# Shaping an antibody against a sesame cysteine proteinase inhibitor

The starting design is an antibody Fv, a paired heavy (H:) and light (L:) variable domain, set against a cysteine proteinase inhibitor from Sesamum, or possibly one domain of it. Every structure and binding outcome here comes from computation, with nothing measured.

Target sequence: MCISKIGGAPYPVEVTPEINDLGRFAVDEYNKKENTLLEFKEVYSAEKQLVNGFNYFLTLEAANEGKNNLYEATVFVTWEDNAKQLTAFKIVKARPGDIYPVEIDLGRFVVEEHNK

Starting design: VH: QVQLVQSGAEVKKPGASVKVSCKASGYSFTFRGMHWVRQAPGQGLEWMGTIVPKNGNTNYAQKFQGRVSMTRDTSTSTVYMELSSLRYEDTAVYYCARGDIFRDRYFGRLRISASFYWGQGTLVTVSS VL: QSVLTQPASVSGSPGQSITISCTGTSSDVGNLYSVSWYQQHPGKAPKLMIYEVSQRPSGVSSRFSGSKSGNTASLTISGLQAEDEADYYCFSLTSNNNLVFGGGTKLTVL

The two are predicted to dock like this:
Amino acid sequence: MCISKIGGAPYPVEVTPEINDLGRFAVDEYNKKENTLLEFKEVYSAEKQLVNGFNYFLTLEAANEGKNNLYEATVFVTWEDNAKQLTAFKIVKARPGDIYPVEIDLGRFVVEEHNK
Amino acid sequence: QVQLVQSGAEVKKPGASVKVSCKASGYSFTFRGMHWVRQAPGQGLEWMGTIVPKNGNTNYAQKFQGRVSMTRDTSTSTVYMELSSLRYEDTAVYYCARGDIFRDRYFGRLRISASFYWGQGTLVTVSS
Amino acid sequence: QSVLTQPASVSGSPGQSITISCTGTSSDVGNLYSVSWYQQHPGKAPKLMIYEVSQRPSGVSSRFSGSKSGNTASLTISGLQAEDEADYYCFSLTSNNNLVFGGGTKLTVL
């Protein structure tokens, strides 16, 4: 059985209070799943992607034992906004020696559908 | 409420240095950059450089390399821009502007670029 | 001379649409991935109108839109109004590890 995926490229959206709530949800879910105590600080940027619902790709700051780090999180939200699911969460690492003000390597994200 | 509050206007003689401050409040003073941008009378905007508060890393426009120094004090959430060997053509309004972080989808990296928040500007006049 | 070329001036009448271009002048800036646009009224700090090519900040009128084709970014203002009279700057990352403003465009509303 083939399931056709509906989607487009992720696009940037403004970080609103609602987007920050998604960031907090991501950190809380990660803490529950991994038995950790990350302290959510704020979302820096967000991208939205139409799927069967919405994927939100969040760049956020959280503290781990008093040390602030950047994380990338993916939250899936149904089109009714009744259910949220954390589907990815990982730390972002800065590259040593980068000559721009900040160039921070992301982990690889597979955000698009495969071949048509 | 995000605010960027700059130090007051300065009058300097040629050959002197000036140090302008920009105090940030209302957000986490860590990974977002701070741009310094100047504008001479009747002229366009000119990017001078950017500092990252978390680690103090800087990137300066070639034009200012060797004359500009950007620093920060994380305990007061303040960035500083010092321009040395002042000339008459350095007369300008100097702005700090928060450099927000966005994903560079082409390279799969984060970059500092657009500025949602600007300081009020600091007039620096270089005159005899 | 900026590596981002803007027309020095543009003009339009109230109610019309106008477009301000921002063109990379070399392969170093031909990929305008993170273009932002700023409006500046005399004596005021710049205000962000468009970021990430086409995204509009909260509080910016929907009359302002941004787009990109090849190495040219465009700011379009529809329903032109007197308060739109200002200077407009594009801002982008270059491949030479600089951030750079375009030379600026003076918009006159006649």

Numbering runs sequentially along each chain rather than by an antibody scheme, and unprefixed residues belong to the target.

The heavy chain lies across the target's strands, with CDR-H1 around Glu42, Tyr44 and Glu61, and CDR-H3 arginines pairing with Glu47 and Glu72. The light chain meets the loop at Pro12 and Glu14 and also reaches Tyr100. Each variant is compared with the parent, the best design up to that point.

## 1. CDR-H1 and CDR-H3

Q: H:Phe31 rests against Tyr44, Glu61, Asn68, Asn69 and Leu70, while H:Leu110 touches Thr59 and H:Arg111 touches Tyr100. Can you tell me whether H:Phe31→Asn + H:Leu110→Arg + H:Arg111→Lys improves or worsens predicted binding?

A: It worsens it greatly, in the prediction, and the parent stays. No reliable pose emerges. Replacing two hydrophobic side chains with polar ones probably costs packing, though the mutations cannot be judged separately.

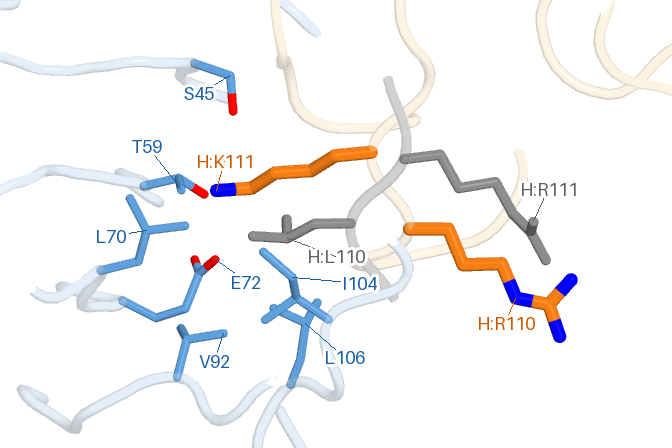
H:Leu110→Arg and H:Arg111→Lys laid onto the parent's pose near Thr59, Leu70 and Glu72, with old side chains gray, new ones orange and target residues blue. In every panel, a dashed line is a polar contact in that particular model; only those that persist from model to model count as bonds in the text.

## 2. CDR-H2, CDR-L1 and CDR-L3

Q: H:Lys54 hydrogen-bonds to the Asn68 backbone, while L:Val29 and L:Asn98 make no lasting target contact. What is your best estimate of whether H:Lys54→Tyr + L:Val29→Ile + L:Asn98→Ile strengthens, weakens or preserves binding?

A: It strengthens it, by this computed estimate, and all three mutations pass into the new parent. The pose shifts, but none of the new side chains holds on to the target, so their contacts do not explain the gain.

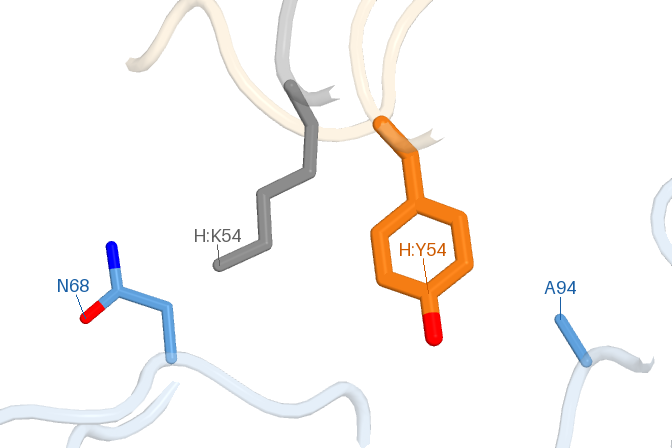
H:Lys54→Tyr, shown with target Asn68 and Ala94.

## 3. CDR-H2 and CDR-H3

Q: H:Asn55 grazes Gly97, and H:Arg105 lies against Pro10 and forms a salt bridge with Glu47. How does predicted binding shift, if at all, with H:Asn55→Ile + H:Arg105→Val?

A: It shifts sharply downward in the model, so the parent stays. H:Ile55 has no steady contact, H:Val105 only brushes Glu47, and H:Asn59 leaves Tyr100 as the pose moves. H:Arg103 picks up a salt bridge to Glu47, apparently without making up for the lost reach and charge of H:Arg105.

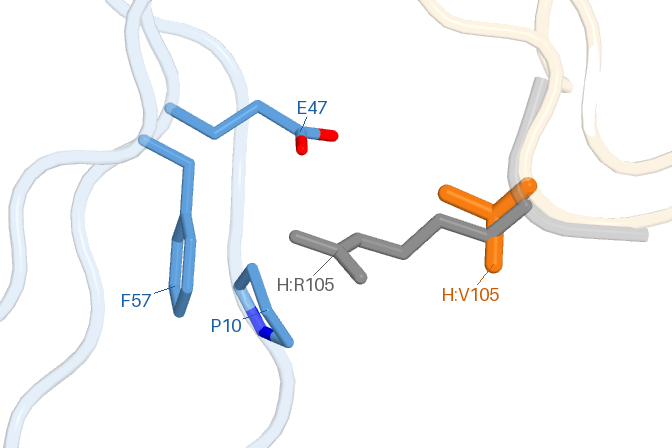
H:Arg105→Val, shown with target Pro10, Glu47 and Phe57.

## 4. CDR-H3 and CDR-L2

Q: H:Arg109 now forms a salt bridge with Glu103, and L:Ser58 hydrogen-bonds to the backbone and side chain of Glu14. H:Arg109→Gly + L:Ser58→Asn: keep or toss, on predicted binding?

A: Keep; predicted binding improves, and both mutations join the parent. H:Gly109 gives up the salt bridge, while L:Asn58 keeps the backbone bond and nestles against Glu14. In the shifted pose, L:Gln55 gains Tyr11 and H:Arg103 loses its pairing with Glu72. A more flexible CDR-H3 or a closer fit at Glu14 may outweigh the lost ion pairs.

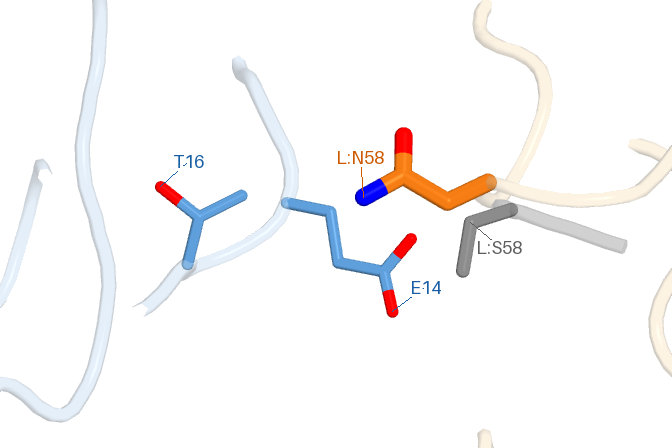
L:Ser58→Asn, shown with target Glu14 and Thr16.

## 5. CDR-H1 and CDR-L2

Q: H:Arg32 forms a salt bridge with Glu42, bonds to the Val43 backbone and leans on Tyr44. L:Asn58 sits against Glu14. How would you characterise the predicted outcome of H:Arg32→Asn + L:Asn58→Glu?

A: Severely impaired binding is predicted, and the parent stays. H:Asn32 retains only Tyr44, which H:Ser28 loses. L:Glu58 keeps its backbone bond but brings a negative charge next to Glu14. Both mutations plausibly suit this acidic surface poorly, one removing an attraction and the other adding a repulsion.

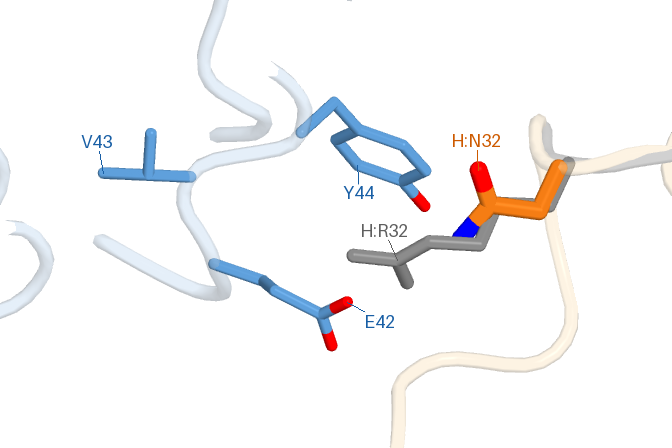
H:Arg32→Asn, shown with target Glu42, Val43 and Tyr44.

## 6. Arginines in CDR-H1 and CDR-H3

Q: H:Arg32 engages Glu42, Val43 and Tyr44, and H:Arg103 rests against Glu47. Does H:Arg32→His + H:Arg103→Gly improve or worsen predicted binding?

A: It worsens predicted binding greatly, leaving the parent in place. The model finds no dependable pose. Histidine is shorter than arginine and mostly uncharged, and glycine has no side chain, so the likely cost is positive charge within reach of the target's glutamates.

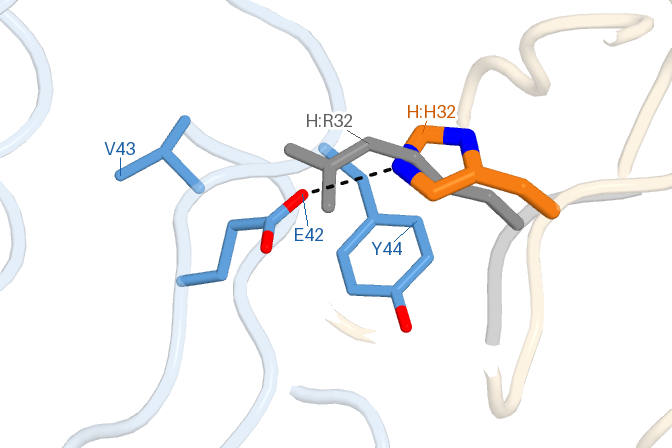
H:Arg32→His, shown with target Glu42, Val43 and Tyr44.

## 7. CDR-H1 and CDR-L2

Q: H:Ser28 sits against Glu42 and Tyr44, hydrogen-bonding to both and to Glu61. L:Gln55 touches Tyr11 and Pro12. By your best estimate, does H:Ser28→Tyr + L:Gln55→Phe strengthen, weaken or preserve binding?

A: It weakens it considerably, by this computed estimate, and neither mutation is kept. L:Phe55 touches the same residues as before, but H:Tyr28 lies against Lys41 and Glu42 without the serine's hydrogen bonds. That suggests the ring is too bulky for a spot where a small hydroxyl fits.

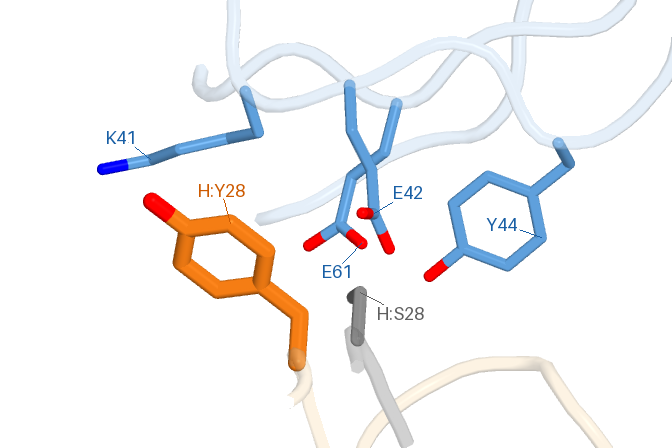
H:Ser28→Tyr, shown with target Lys41, Glu42, Tyr44 and Glu61.

## 8. Two positions in CDR-H2

Q: H:Pro53 has no regular target contact, and H:Asn55 hydrogen-bonds to the Gly97 backbone. Could you tell me how predicted binding shifts, if at all, with H:Pro53→Ala + H:Asn55→Asp?

A: It shifts upward in the model, and this variant becomes the parent. H:Asp55 forms a salt bridge with Arg95, while H:Ala53 stays off the target. The pose adjusts: H:Phe31 trades Arg95 for Pro96, H:Phe107 reaches Ile99 and H:Arg103 regains Glu72, although H:Arg32 loses its bond to Val43. The new charge pair is a likely contributor, and removing the proline may help the loop settle.

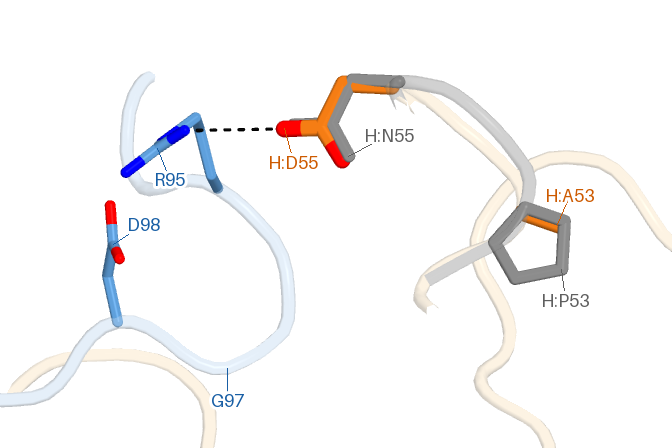
H:Asn55→Asp and H:Pro53→Ala, shown with target Arg95, Gly97 and Asp98.

## 9. CDR-H2 and CDR-L2

Q: H:Val52 touches Pro96, H:Asp55 pairs with Arg95, and L:Asn58 lies against Glu14 and bonds to its backbone. H:Val52→Ile + H:Asp55→Asn + L:Asn58→Ser: keep or toss, on predicted binding?

A: Toss; predicted binding worsens greatly. H:Asn55 only skims Gly97 and Asp98, H:Ile52 moves to Gly97 and Tyr100, and L:Ser58 hydrogen-bonds to Glu14. In the altered pose, H:Phe31 loses Pro96 and H:Phe107 loses Ile99 and Tyr100. This fits the idea that the Arg95 salt bridge helps seat the binder, though it does not isolate that effect.

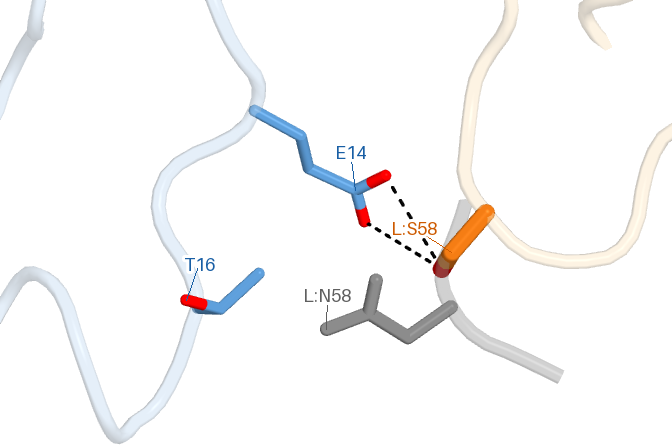
L:Asn58→Ser, shown with target Glu14 and Thr16.

## 10. CDR-H3 and CDR-L2

Q: H:Phe116 and L:Asn58 both rest against Glu14, and L:Gln55 touches Pro12. How would you describe the predicted outcome of H:Phe116→Gly + L:Gln55→Ile + L:Asn58→Ser?

A: Impaired binding is predicted, so the parent stays. L:Ile55 spreads over Pro12, Val13 and Glu14, but H:Gly116 makes no steady contact and L:Ser58 keeps only the backbone bond. Further away, H:Ser28 loses Glu42 and H:Thr30 loses Glu61. These losses seem to outweigh the additions, which include H:Ile101 on Leu70 and H:Arg111 on Ile99.

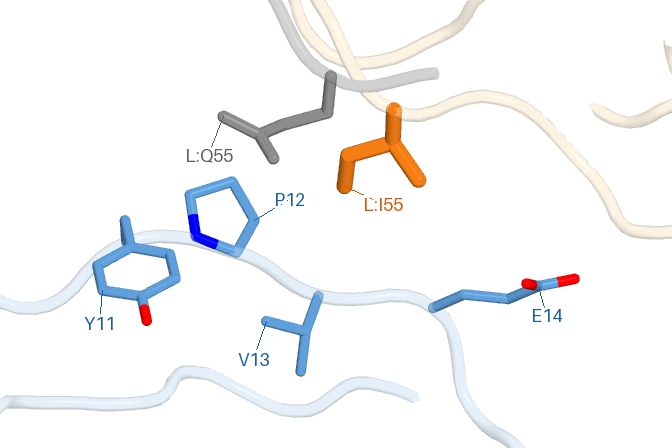
L:Gln55→Ile, shown with target Tyr11, Pro12, Val13 and Glu14.

## 11. CDR-H2 and CDR-H3

Q: H:Asn57 grazes Arg95, H:Gly108 makes a backbone-to-backbone hydrogen bond with Tyr100, and H:Phe116 touches Glu14. Can you say whether H:Asn57→Phe + H:Gly108→Leu + H:Phe116→Thr improves or worsens predicted binding?

A: It worsens it greatly, as modelled, and the parent stays. The pose moves, with H:Phe57 meeting Tyr100 and H:Phe107 leaving it. H:Leu108 loses the backbone bond and just brushes Val111, H:Thr116 loses Glu14, and CDR-H1 sheds hydrogen bonds. Glycine may allow a close backbone approach that leucine obstructs.

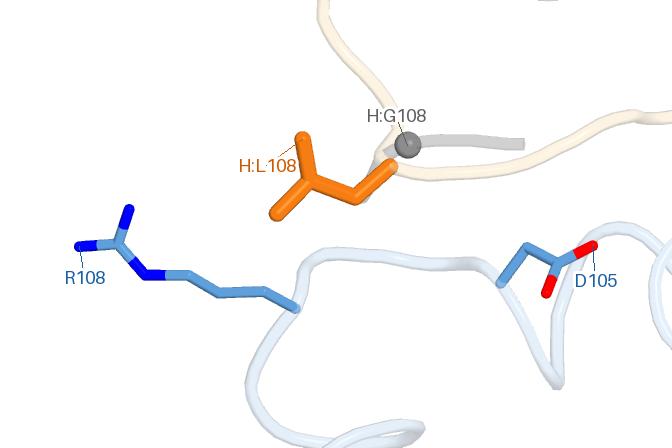
H:Gly108→Leu, with the parent laid onto the variant's pose, shown with target Asp105 and Arg108.

## 12. CDR-H1 and CDR-H3

Q: H:Ser28 hydrogen-bonds to Glu42, Tyr44 and Glu61, and H:Asp104 touches Ile99. Would you estimate that H:Ser28→Leu + H:Asp104→Asn strengthens, weakens or preserves binding?

A: It weakens it considerably, by this computed estimate, and neither mutation is kept. Like tyrosine before it, H:Leu28 lies against Lys41 and Glu42 without the hydrogen bonds. H:Asn104 loses Ile99, and the shifted pose breaks the links from H:Thr30 to Glu61 and H:Asp55 to Arg95. Bulk at H:28 again looks unwelcome.

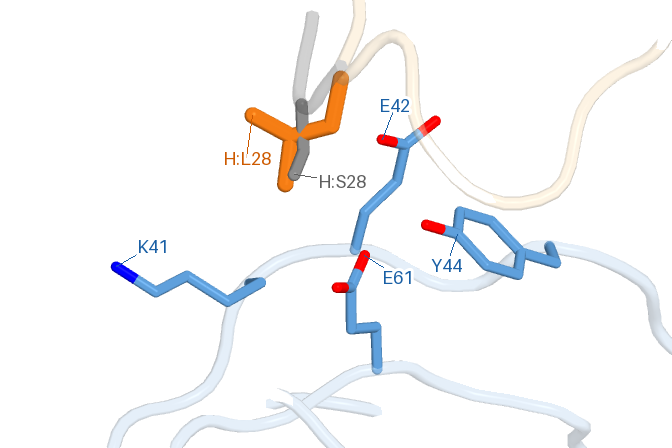
H:Ser28→Leu, shown with target Lys41, Glu42, Tyr44 and Glu61.

## 13. Hydrophobic positions in CDR-H1 and CDR-H3

Q: H:Phe31 nestles among Tyr44, Glu61, Asn68, Asn69, Leu70 and Pro96. H:Leu110 touches Pro96 and pairs its backbone with those of Gly97 and Asp98. Which way, if any, does predicted binding shift with H:Phe31→Asn + H:Leu110→Asn?

A: It shifts steeply downward in the model, so the parent stays. No convincing pose is found. Asparagine probably cannot replace the nonpolar surface these residues offer. As in variant 1, both positions change together, so their shares remain unknown.

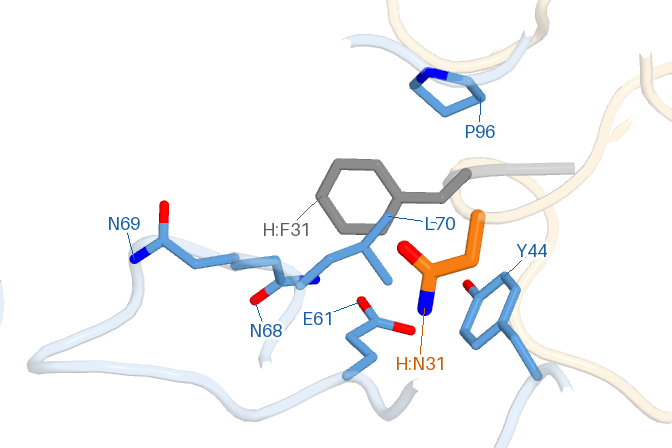
H:Phe31→Asn laid onto the parent's pose, shown with target Tyr44, Glu61, Asn68, Asn69, Leu70 and Pro96.

## 14. Across the light-chain loops

Q: L:Tyr33 and L:Asn97 lightly touch Ile99, and L:Gln55 rests on Pro12. L:Tyr33→Phe + L:Gln55→Thr + L:Asn97→Val: keep or toss, on predicted binding?

A: Toss; predicted binding worsens greatly. L:Thr55 still meets Pro12, while L:Phe33 and L:Val97 lose Ile99. More strikingly, H:Phe107 loses Tyr100 and H:Leu110 loses its backbone bonds to Gly97 and Asp98. The original light-chain residues may help hold CDR-H3 in position.

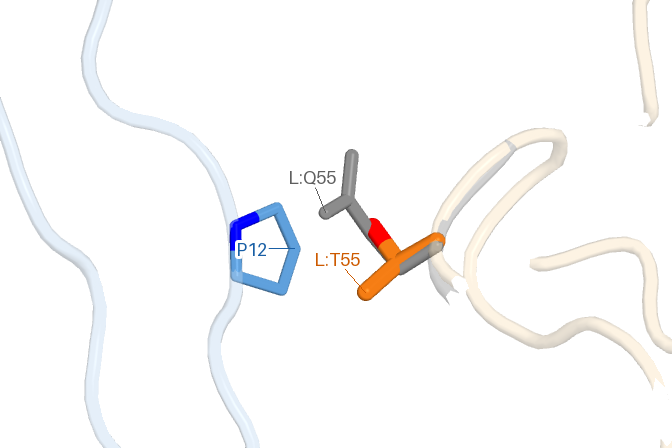
L:Gln55→Thr, with the parent laid onto the variant's pose, shown with target Pro12.

## 15. CDR-H1 and CDR-L3

Q: H:Tyr27 brushes Glu42, and L:Leu93 brushes Ile99. How would you characterise the predicted outcome of H:Tyr27→Ile + L:Leu93→Phe?

A: Severely impaired binding is predicted, and the parent stays. L:Phe93 sits more firmly on Ile99, but H:Ile27 has no steady contact, H:Ser28 no longer lies against Glu42, and H:Thr30 loses its bond to Glu61. The tyrosine may support the shape of CDR-H1.

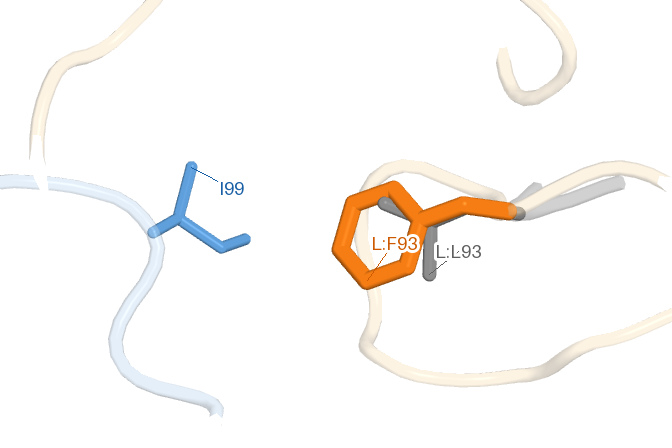
L:Leu93→Phe, shown with target Ile99.

## The resulting design

The best design is variant 8, which carries H:Pro53→Ala + H:Lys54→Tyr + H:Asn55→Asp + H:Arg109→Gly + L:Val29→Ile + L:Ser58→Asn + L:Asn98→Ile. It is predicted to bind far better than the starting design, with a confidently modelled interface.

Final sequence: VH: QVQLVQSGAEVKKPGASVKVSCKASGYSFTFRGMHWVRQAPGQGLEWMGTIVAYDGNTNYAQKFQGRVSMTRDTSTSTVYMELSSLRYEDTAVYYCARGDIFRDRYFGGLRISASFYWGQGTLVTVSS VL: QSVLTQPASVSGSPGQSITISCTGTSSDIGNLYSVSWYQQHPGKAPKLMIYEVSQRPNGVSSRFSGSKSGNTASLTISGLQAEDEADYYCFSLTSNNILVFGGGTKLTVL

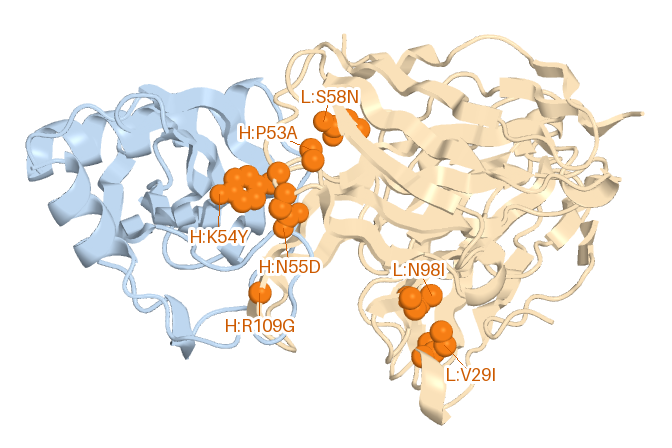
The whole final complex, with the target pale blue, the binder pale orange and side chains that differ from the start as orange spheres.

## What this target wants

Because every variant combines mutations, preferences at single positions are inferences. On the strands, the predictions favor an aromatic H:Phe31 against Tyr44 and Leu70, with small hydroxyl side chains at H:28 and H:30 bonding to Glu61. They also favor arginines at H:32, H:103 and H:105, facing Glu42, Glu72 and Glu47 respectively.

Along the loop from Arg95 to Tyr100, they favor an acidic H:Asp55 opposite Arg95, hydrophobic packing from H:Val52, H:Phe107 and H:Leu110, and backbone pairing through H:Gly108 and H:Leu110. At Glu14, they favor the ring of H:Phe116 and a neutral, polar L:Asn58.

The predictions argue against bulk at H:28 or H:108, polar replacements for H:Phe31 and H:Leu110, removing the arginines that face the strand glutamates, and placing an acid beside Glu14. Added hydrophobic contact at the edges is not favored when it comes at the expense of CDR-H1 or CDR-H3 hydrogen bonds.